Designing an antibody Fv against a HEAT repeat protein

A glycine in a loop between two helices marks the middle of this site on a HEAT repeat protein from Actinomycetota. Having no side chain, it leaves its backbone open to an approaching antibody. All structures and binding outcomes here are computed predictions, and none has been measured in an assay.

Target: MPDDIENLVRRLVGGDSTVAPELLDLAKTDNSPILLVAAALVAGAPGDLLTRATASAATTRDRQLVAIATAHLDGDEDRLDGFVRDHLAEHPDNVLVAWIAAQHIDPQR

Starting Fv: VH: QVQLVQSGAEVKKPGASVKVSCKASGYRIKHPWMNWVRQAPGQGLEWMGNIIEFVSKTNYNEKFKNRVTMTRDTSTSTVYMELSSLRSEDTAVYYCARQQGSRKGYWGQGTLVTVSS VL: DIVMTQSPDSLAVSLGERATINCKSSQSLFAESSDKNYLTWYQQKPGQPPKLLIYWADTRYSGVPDRFSGSGSGTDFTLTISSLQAEDVAVYYCQNTRYFPLTFGGGTKVEIK

Co-folded model of the target and the binder:
């Protein structure tokens, strides 16, 4: 059910320190792109999660999410800035993308 | 600019524990992944594990899983690695390294831990 | 566990000559999502922490001289120093950066012949 995944994502962005095992366990069998991206953010290594998310991404929204997560995890800050701006202009309610953007606090400070 | 400063050298007896700190400054990413790598004298690099600071998620090399604990204090931008039940084979330099993607571009200066009777 | 095998264990190369170091992983480090190989090379001089040279198998880290290059894909990777300099005497390590455990190769000691 999408509500379970939405709750886990909201707990992640809200700083729930217990969410990572739940995300990773669910991601073993569920191929939802947003779940797989959220799991990748707490996995500690790329593994197969983003490969699976790429394979399951059927919409432009989902493909953008995977590209954002990949750029973020690879530390490609220039590409990430453009991707996030473009995505949030059309999808301002995507809390996971907004959270990713918030991880890149003022680079001059 | 990112800088990682580790706690000073330690001398321990077998069976004791050691807790090494790694303090980060100059972060450009709010919640970096922090790795611990050790190197015994004259030996290669050995990955011990990492911690995803934001959620305190740890991933340990199974070799150390029952003896290693990695923790964080986000208010001080400090991570800790504690190794228990020390043996002479644990004599090594212990490094922290900041991970962003596949890159460990920032390394601490290393902390020598000597385990001897 | 992914086994990372470096060869040779050591090599001696004349100044200005080419040094070639091989690294083989027991599983593919290529990820289709990023179109990248998660294989990283480090240089380590005595008494110093490792220094990042190459990431994504072929991308030089900032400040790394052009004489260092990485190549390969999947399971077979190569670090090349096109014209060895005195300051390149070090031990070189590859690392699997895709799958846990994030194992290192055994290292290759490079010396002046």
């Amino acid at each position: 059910m999408p509500d379970d995944i939405e709750n886990l994502v909201r707990r992640l962005v809200g700083g729930d320190s217990t969410v990572a095992p739940e995300l990773l366990d669910l991601a073993k069998t569920d191929n939802s792109p947003i779940l797989l991206v959220a799991a990748a953010l707490v996995a500690g290594a790329p593994g197969d999660l983003l490969t699976r998310a790429t394979a399951s991404a059927a919409t432009t929204r989902d493909r953008q999410l995977v590209a954002i997560a990949t750029a973020h995890l690879d530390g490609d800050e220039d590409r990430l800035d453009g991707f996030v701006r473009d995505h949030l202009a059309e999808h301002p309610d995507n809390v996971l993308v907004a959270w990713i953007a918030a991880q890149h606090i003022d680079p001059q400070r | 600019q990112v800088q990682l400063v580790q706690s000073g050298a330690e001398v321990k007896k077998p069976g004791a524990s050691v807790k090494v700190s790694c303090k980060a400054s100059g972060y450009r990413i709010k919640h970096p992944w922090m790795n611990w790598v050790r190197q015994a004298p004259g030996q290669g690099l050995e990955w011990m594990g990492n911690i995803i600071e934001f959620v305190s998620k740890t991933n340990y090399n199974e070799k150390f899983k029952n003896r290693v604990t990695m923790t964080r204090d986000t208010s001080t931008s400090t991570v800790y690695m504690e190794l228990s039940s020390l043996r002479s084979e644990d004599t090594a330099v212990y490094y922290c390294a900041r991970q962003q993607g596949s890159r460990k571009g920032y390394w601490g200066q290393g902390t020598l831990v000597t385990v001897s009777s | 566990d992914i086994v990372m095998t470096q060869s040779p264990d050591s090599l001696a190369v004349s100044l200005g000559e080419r040094a070639t170091i091989n690294c083989k992983s027991s599983q593919s480090l290529f990820a289709e999502s990023s179109d990248k190989n998660y294989l990283t090379w480090y240089q380590q001089k005595p008494g110093q922490p490792p220094k990042l040279l190459i990431y994504w198998a072929d991308t030089r880290y900032s400040g790394v001289p052009d004489r260092f290059s990485g190549s390969g894909s999947g399971t077979d990777f190569t670090l090349t120093i096109s014209s060895l300099q005195a300051e390149d005497v070090a031990v070189y390590y590859c690392q699997n950066t895709r799958y846990f455990p994030l194992t290192f190769g055994g290292g290759t000691k490079v010396e002046i012949k």

Each chain is numbered sequentially. Binder residues are labelled heavy or light, and unlabelled residues belong to the target. The glycine is G44, which heavy W33 and light F100 flank at the start. Each round is compared with the template, the best design so far.

Round 1 makes heavy K30G, H31D and I52N. The lysine packs on Q103 and shares a backbone hydrogen bond with it, the histidine grazes Q103, and the isoleucine rests on V42 and G44. The design ranks higher and becomes the template. The new residues hardly touch the target, but heavy W33 moves from L41 and L73 onto V42 and A43, and heavy S56 gains a backbone bond with S17. Smaller side chains may let the heavy chain settle differently.

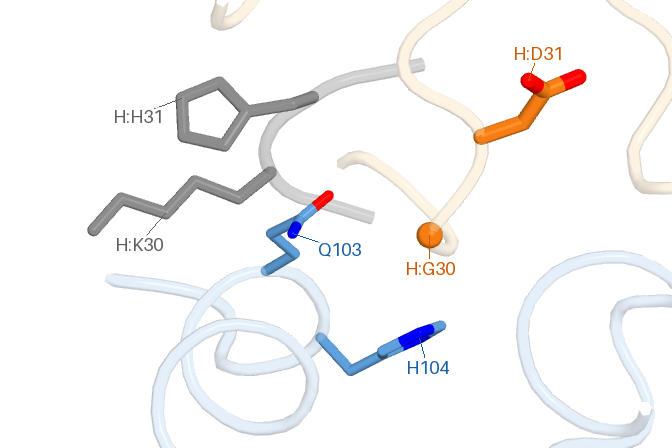
Heavy K30G and H31D near Q103 and H104, with old side chains gray, new ones orange and target residues blue. Only one of the repeated predictions is pictured each time, with dashes for its possible hydrogen bonds; some don't hold up in repeat predictions, and the text doesn't count them.

Round 2 tries heavy G30I and light T97L. The glycine brushes H72, Q103 and H104, and the threonine brushes P46. The rank is about the same, so the template stays. Heavy I30 packs on E77 and H104, while light L97 remains marginal. Extra packing at this polar edge seems to add little.

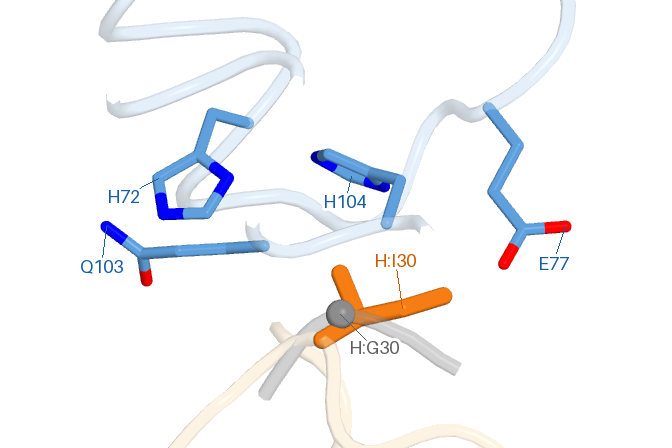
Heavy G30I with H72, E77, Q103 and H104.

Round 3 pairs heavy K57H with light Y38F. The lysine lies on A20 and L24, and the tyrosine packs on P46 and D74, hydrogen bonding to the latter. This pair ranks lower. The histidine keeps both contacts, but the phenylalanine holds only P46. Losing the hydroxyl that serves D74 is a plausible cost, although heavy-chain contacts with S17, V42 and D76 also disappear.

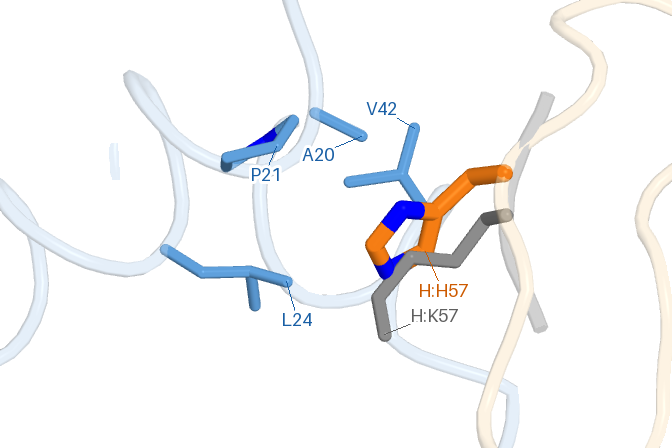
Heavy K57H with A20, P21, L24 and V42.

In round 4, heavy V55F and light S33E replace a valine touching V42 and a serine touching L50. The result ranks higher, and both mutations are carried forward. Heavy F55 spreads across L12, G15, D16, S17, V42 and W99, apparently filling a largely nonpolar patch that valine is too small to cover. Light E33 lies along L50, T51 and T54 and hydrogen bonds to T51. Either could account for the gain.

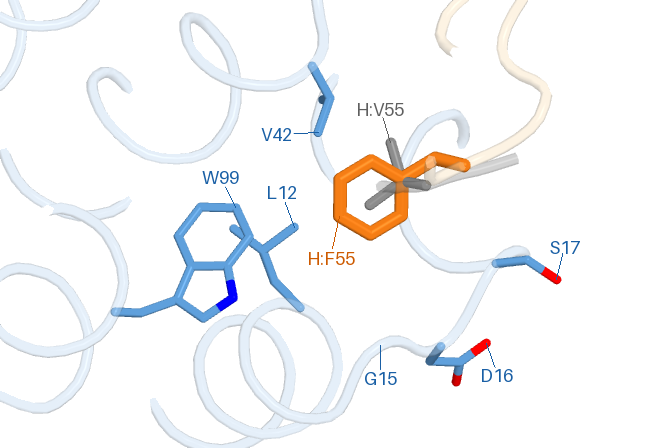
Heavy V55F with L12, G15, D16, S17, V42 and W99.

Round 5 combines heavy Q100Y with light E33I and T97M. The glutamine skims D74 and G75, the glutamate holds its bond to T51, and the threonine skims P46. The combination ranks far lower. Heavy Y100 packs on G44, A45 and L73, but light I33 retains only T54, and light R98 loses its own bond to T51 and its packing on G47. New aromatic packing apparently cannot offset the loosened light chain.

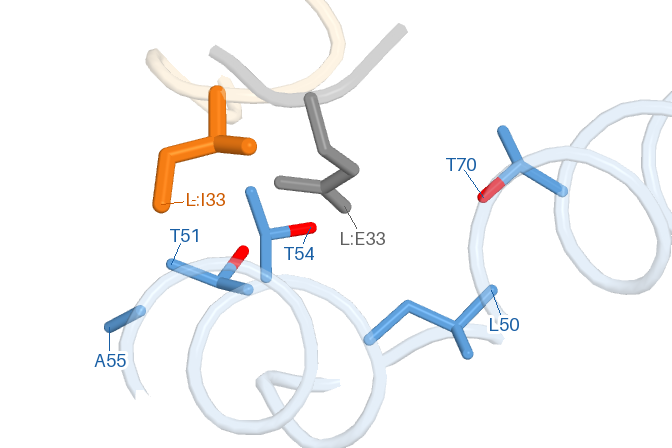
Light E33I with L50, T51, T54, A55 and T70.

Round 6 brings heavy I29R with light E33V and F100P. The isoleucine just reaches Q103 and H104, the glutamate lies along L50, T51 and T54, and the phenylalanine covers A43 to A45. A lower rank follows. Heavy R29 hydrogen bonds to Q103, but light V33 keeps only L50 and light P100 only A45. Both light-chain bonds to T51 vanish, and the thinner contact on that side may explain the drop.

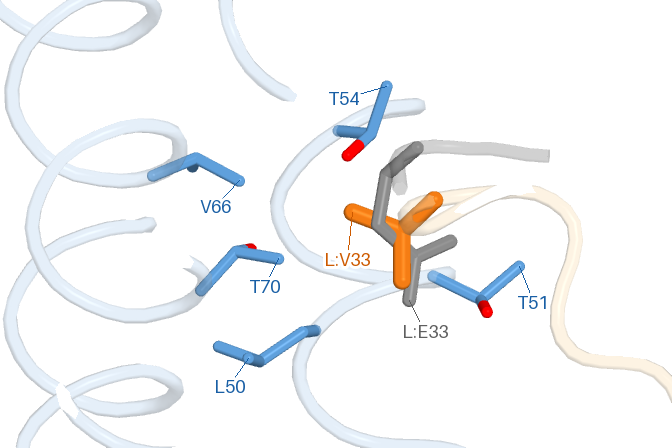
Light E33V with L50, T51, T54, V66 and T70.

Round 7 makes heavy F54Y and G101N with light R98Y. The heavy residues lightly touch Q103 and L73, respectively, while the arginine bonds to G47 and T51 and forms a salt bridge with D48. The design ranks far lower. Its pose is too uncertain for contacts to be read. Tyrosine cannot supply the charge that pairs with D48, but the other mutations may matter as much.

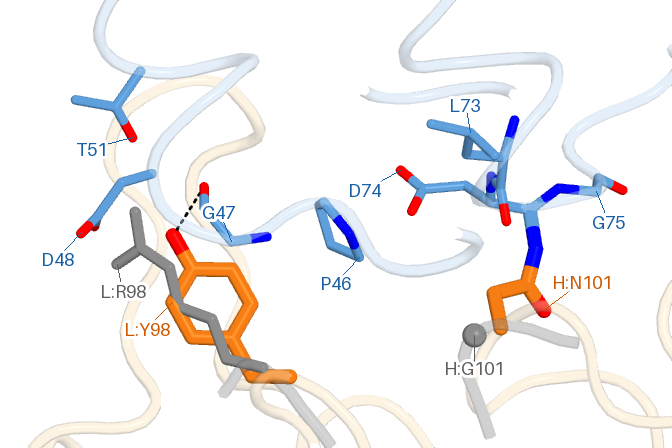
Light R98Y and heavy G101N with P46, G47, D48, T51, L73, D74 and G75.

Round 8 tests heavy Y27I and N59Q with light Y99F. Heavy Y27 has no stable contact, the asparagine bonds to the A43 backbone, and light Y99 packs on G47 and D48 and bonds to D48. These mutations rank far below the template. Heavy Q59 preserves the A43 bond, but light F99 touches only G47, and heavy N50 loses its bond to the G44 backbone. Those missing hydrogen bonds are the likely cost.

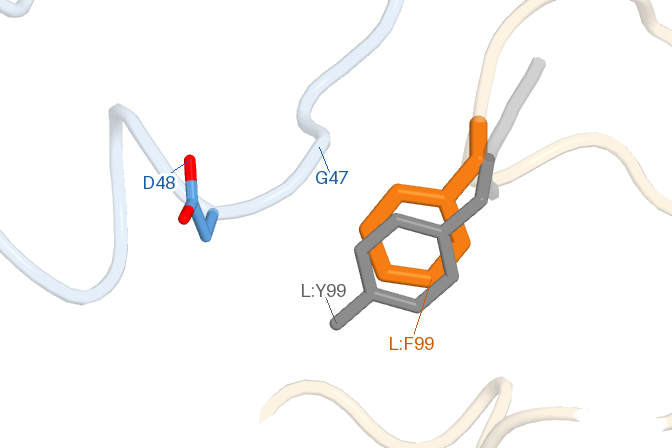
Light Y99F with G47 and D48.

Round 9 combines light E33I, Y38F and F100P, whose template residues bond to T51, bond to D74 and cover A43 to A45, respectively. It ranks far lower. Light I33 extends to T70 and light S34 picks up D74, yet the original bonds go, as do those from heavy N50 to G44 and light R98 to T51. Packing seems a poor substitute for this polar network.

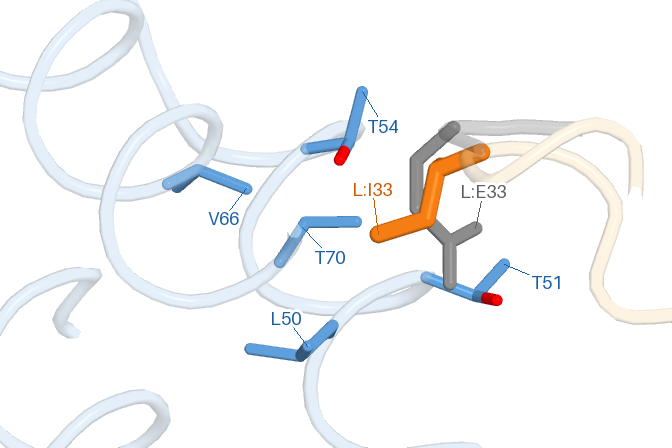
Light E33I with L50, T51, T54, V66 and T70.

Round 10 has heavy G30V and F54Y with light Y99M. The glycine and phenylalanine sit loosely near Q103, and the tyrosine bonds to D48. The ranking falls far below the template's. Heavy V30 gains E77 and H104, and heavy Y54 gains W99 and Q103, but light M99 scarcely touches the loop. The light R98 salt bridge and the heavy N50 bond also go, suggesting that the central loop outweighs gains at the edge.

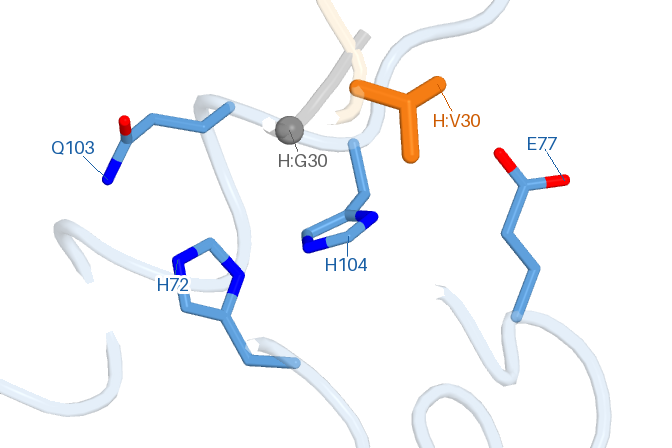
Heavy G30V with H72, E77, Q103 and H104.

Round 11 makes light E33I and T97L, replacing the glutamate bonded to T51 and the threonine grazing P46. The pair ranks far lower. Light I33 packs on L50, T54, V66 and T70 but leaves T51, and light L97 still only grazes P46. Since light T97L was tolerated in round 2, the isoleucine is the likelier cause, perhaps because this spot prefers a polar group.

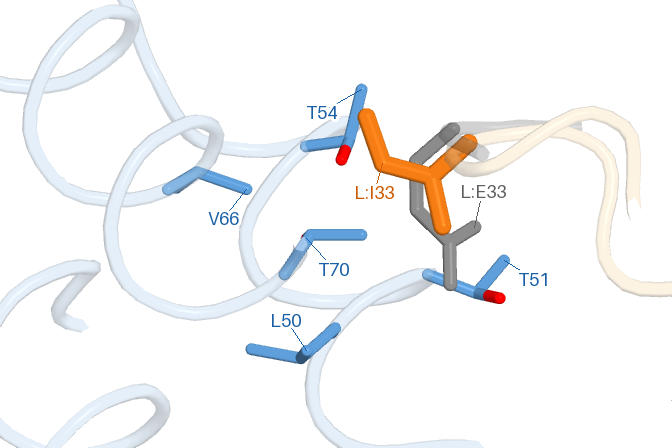
Light E33I with L50, T51, T54, V66 and T70.

Round 12 joins heavy I29Y to light E33L and Y99Q. The old residues respectively brush Q103 and H104, bond to T51, and bond to D48. The design ranks far lower and has no reliable pose, so contacts cannot explain the result. It does alter two light-chain hydrogen-bonding residues at once.

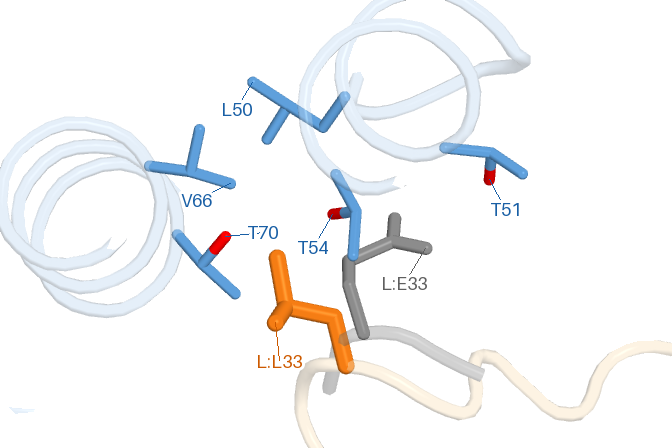
Light E33L with L50, T51, T54, V66 and T70.

Round 13 introduces heavy K57E with light Y99W and F100W. The lysine rests on A20 and L24, the tyrosine bonds to D48, and the phenylalanine covers A43 to A45. This set ranks far lower. Heavy E57 keeps its packing, but light W99 makes no bond to D48 and light W100 barely meets the loop. The light R98 salt bridge and heavy N50 bond are lost too, possibly because two large rings crowd the loop.

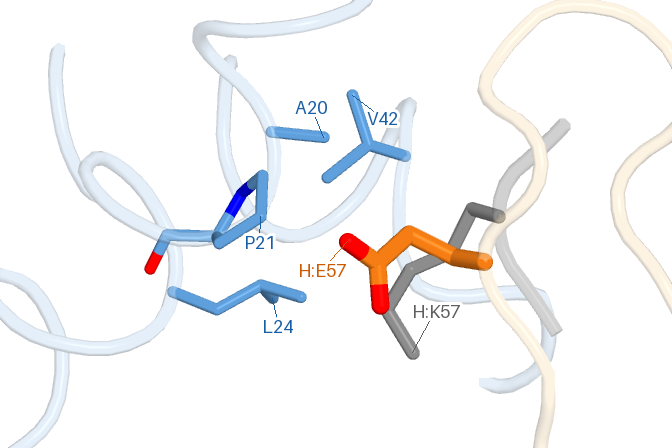
Heavy K57E with A20, P21, L24 and V42.

Round 14 makes heavy I29R and R103L with light F100V. The isoleucine brushes Q103 and H104, the arginine bonds to the G75 backbone, and the phenylalanine covers A43 to A45. The design ranks higher and becomes the template. Heavy R29 forms a salt bridge with E77, heavy L103 has no lasting contact, and light V100 packs on G44. Heavy Q100 gains a bond to the G44 backbone, while heavy F54 and K57 reach W99 and V42. The charge pair and a closer fit may both help, but no mutation is isolated.

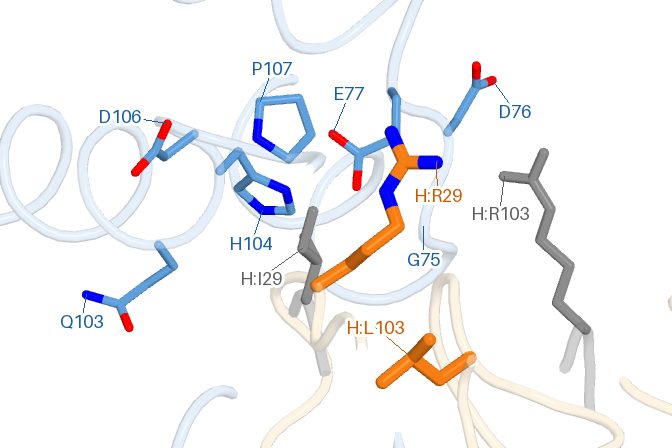
Heavy I29R and R103L with G75, D76, E77, Q103, H104, D106 and P107.

Round 15 makes heavy N50D and N52D. The first asparagine bonds to the G44 backbone, and the second skims L41. The pair ranks far lower. Both aspartates only brush the target, and heavy W33 trades A43 for L73. Aspartate lacks the amide donor that a backbone carbonyl needs, and added negative charge probably suits this acidic target poorly.

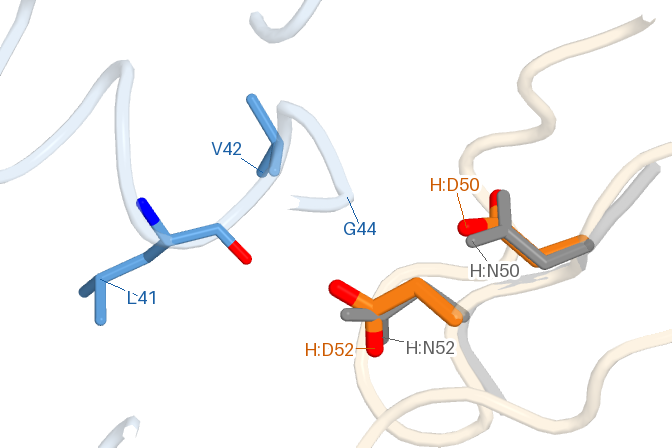
Heavy N50D and N52D with L41, V42 and G44.

Round 16 tries light E33I, Y38F and V100P, where the template bonds to T51, bonds to D74 and packs on G44. The result ranks far lower. Light I33 packs without bonding, light F38 keeps only P46, and light P100 shifts to A45. Although light S34 picks up D74, the light K36 salt bridge to it and the heavy G101 bond to L73 disappear. Weakened polar contacts again seem responsible.

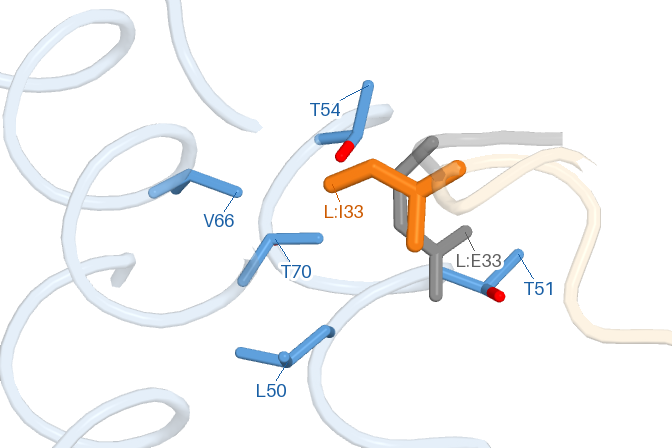
Light E33I with L50, T51, T54, V66 and T70.

Round 17 pairs heavy G30T with light E33S. The glycine brushes H72, Q103 and H104, and the glutamate bonds to both the side chain and backbone of T51. The rank is essentially unchanged, and the template stays. Heavy T30 packs on H104, and light S33 touches only L50. Unless the threonine compensates, the glutamate's bonds are dispensable, which suggests that polarity matters more here and that heavy V55F may have driven round 4.

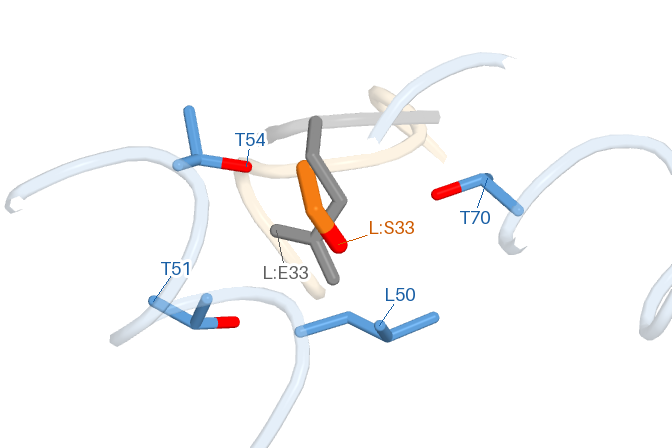
Light E33S with L50, T51, T54 and T70.

The best design comes from round 14 and ranks far higher than the start, with a confidently predicted interface. It carries heavy I29R, K30G, H31D, I52N, V55F and R103L, plus light S33E and F100V.

Final Fv: VH: QVQLVQSGAEVKKPGASVKVSCKASGYRRGDPWMNWVRQAPGQGLEWMGNINEFFSKTNYNEKFKNRVTMTRDTSTSTVYMELSSLRSEDTAVYYCARQQGSLKGYWGQGTLVTVSS VL: DIVMTQSPDSLAVSLGERATINCKSSQSLFAEESDKNYLTWYQQKPGQPPKLLIYWADTRYSGVPDRFSGSGSGTDFTLTISSLQAEDVAVYYCQNTRYVPLTFGGGTKVEIK

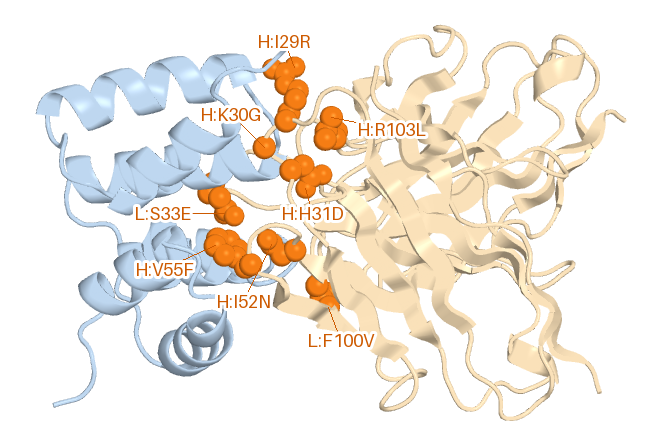
The final complex, with the target pale blue, the binder pale orange and side chains that differ from the start as orange spheres.

The predictions favor a binder that grips the loop from A43 to G47 through its backbone. Heavy N50, N59 and Q100 offer amide side chains to A43 and G44, heavy W33 packs alongside, and light R98 bonds to G47. The acidic residues are best met by donors and positive charges: light R98 and Y99 at D48, light K36 and Y38 at D74, and heavy R29 at E77. Aromatic bulk suits the patch around L12, V42 and W99, where heavy F55 sits beside heavy F54. Light 33 does best with a polar residue, either glutamate or serine, and valine suffices at light 100.

The predictions disfavor nonpolar residues at light 33, replacement of either light-chain tyrosine at 38 or 99, proline or tryptophan at light 100, and paired aspartates at heavy 50 and 52. Extra packing at heavy 30 brings no evident gain. Because the mutations were tested in groups, these preferences are inferences, firmest where the same pattern recurs.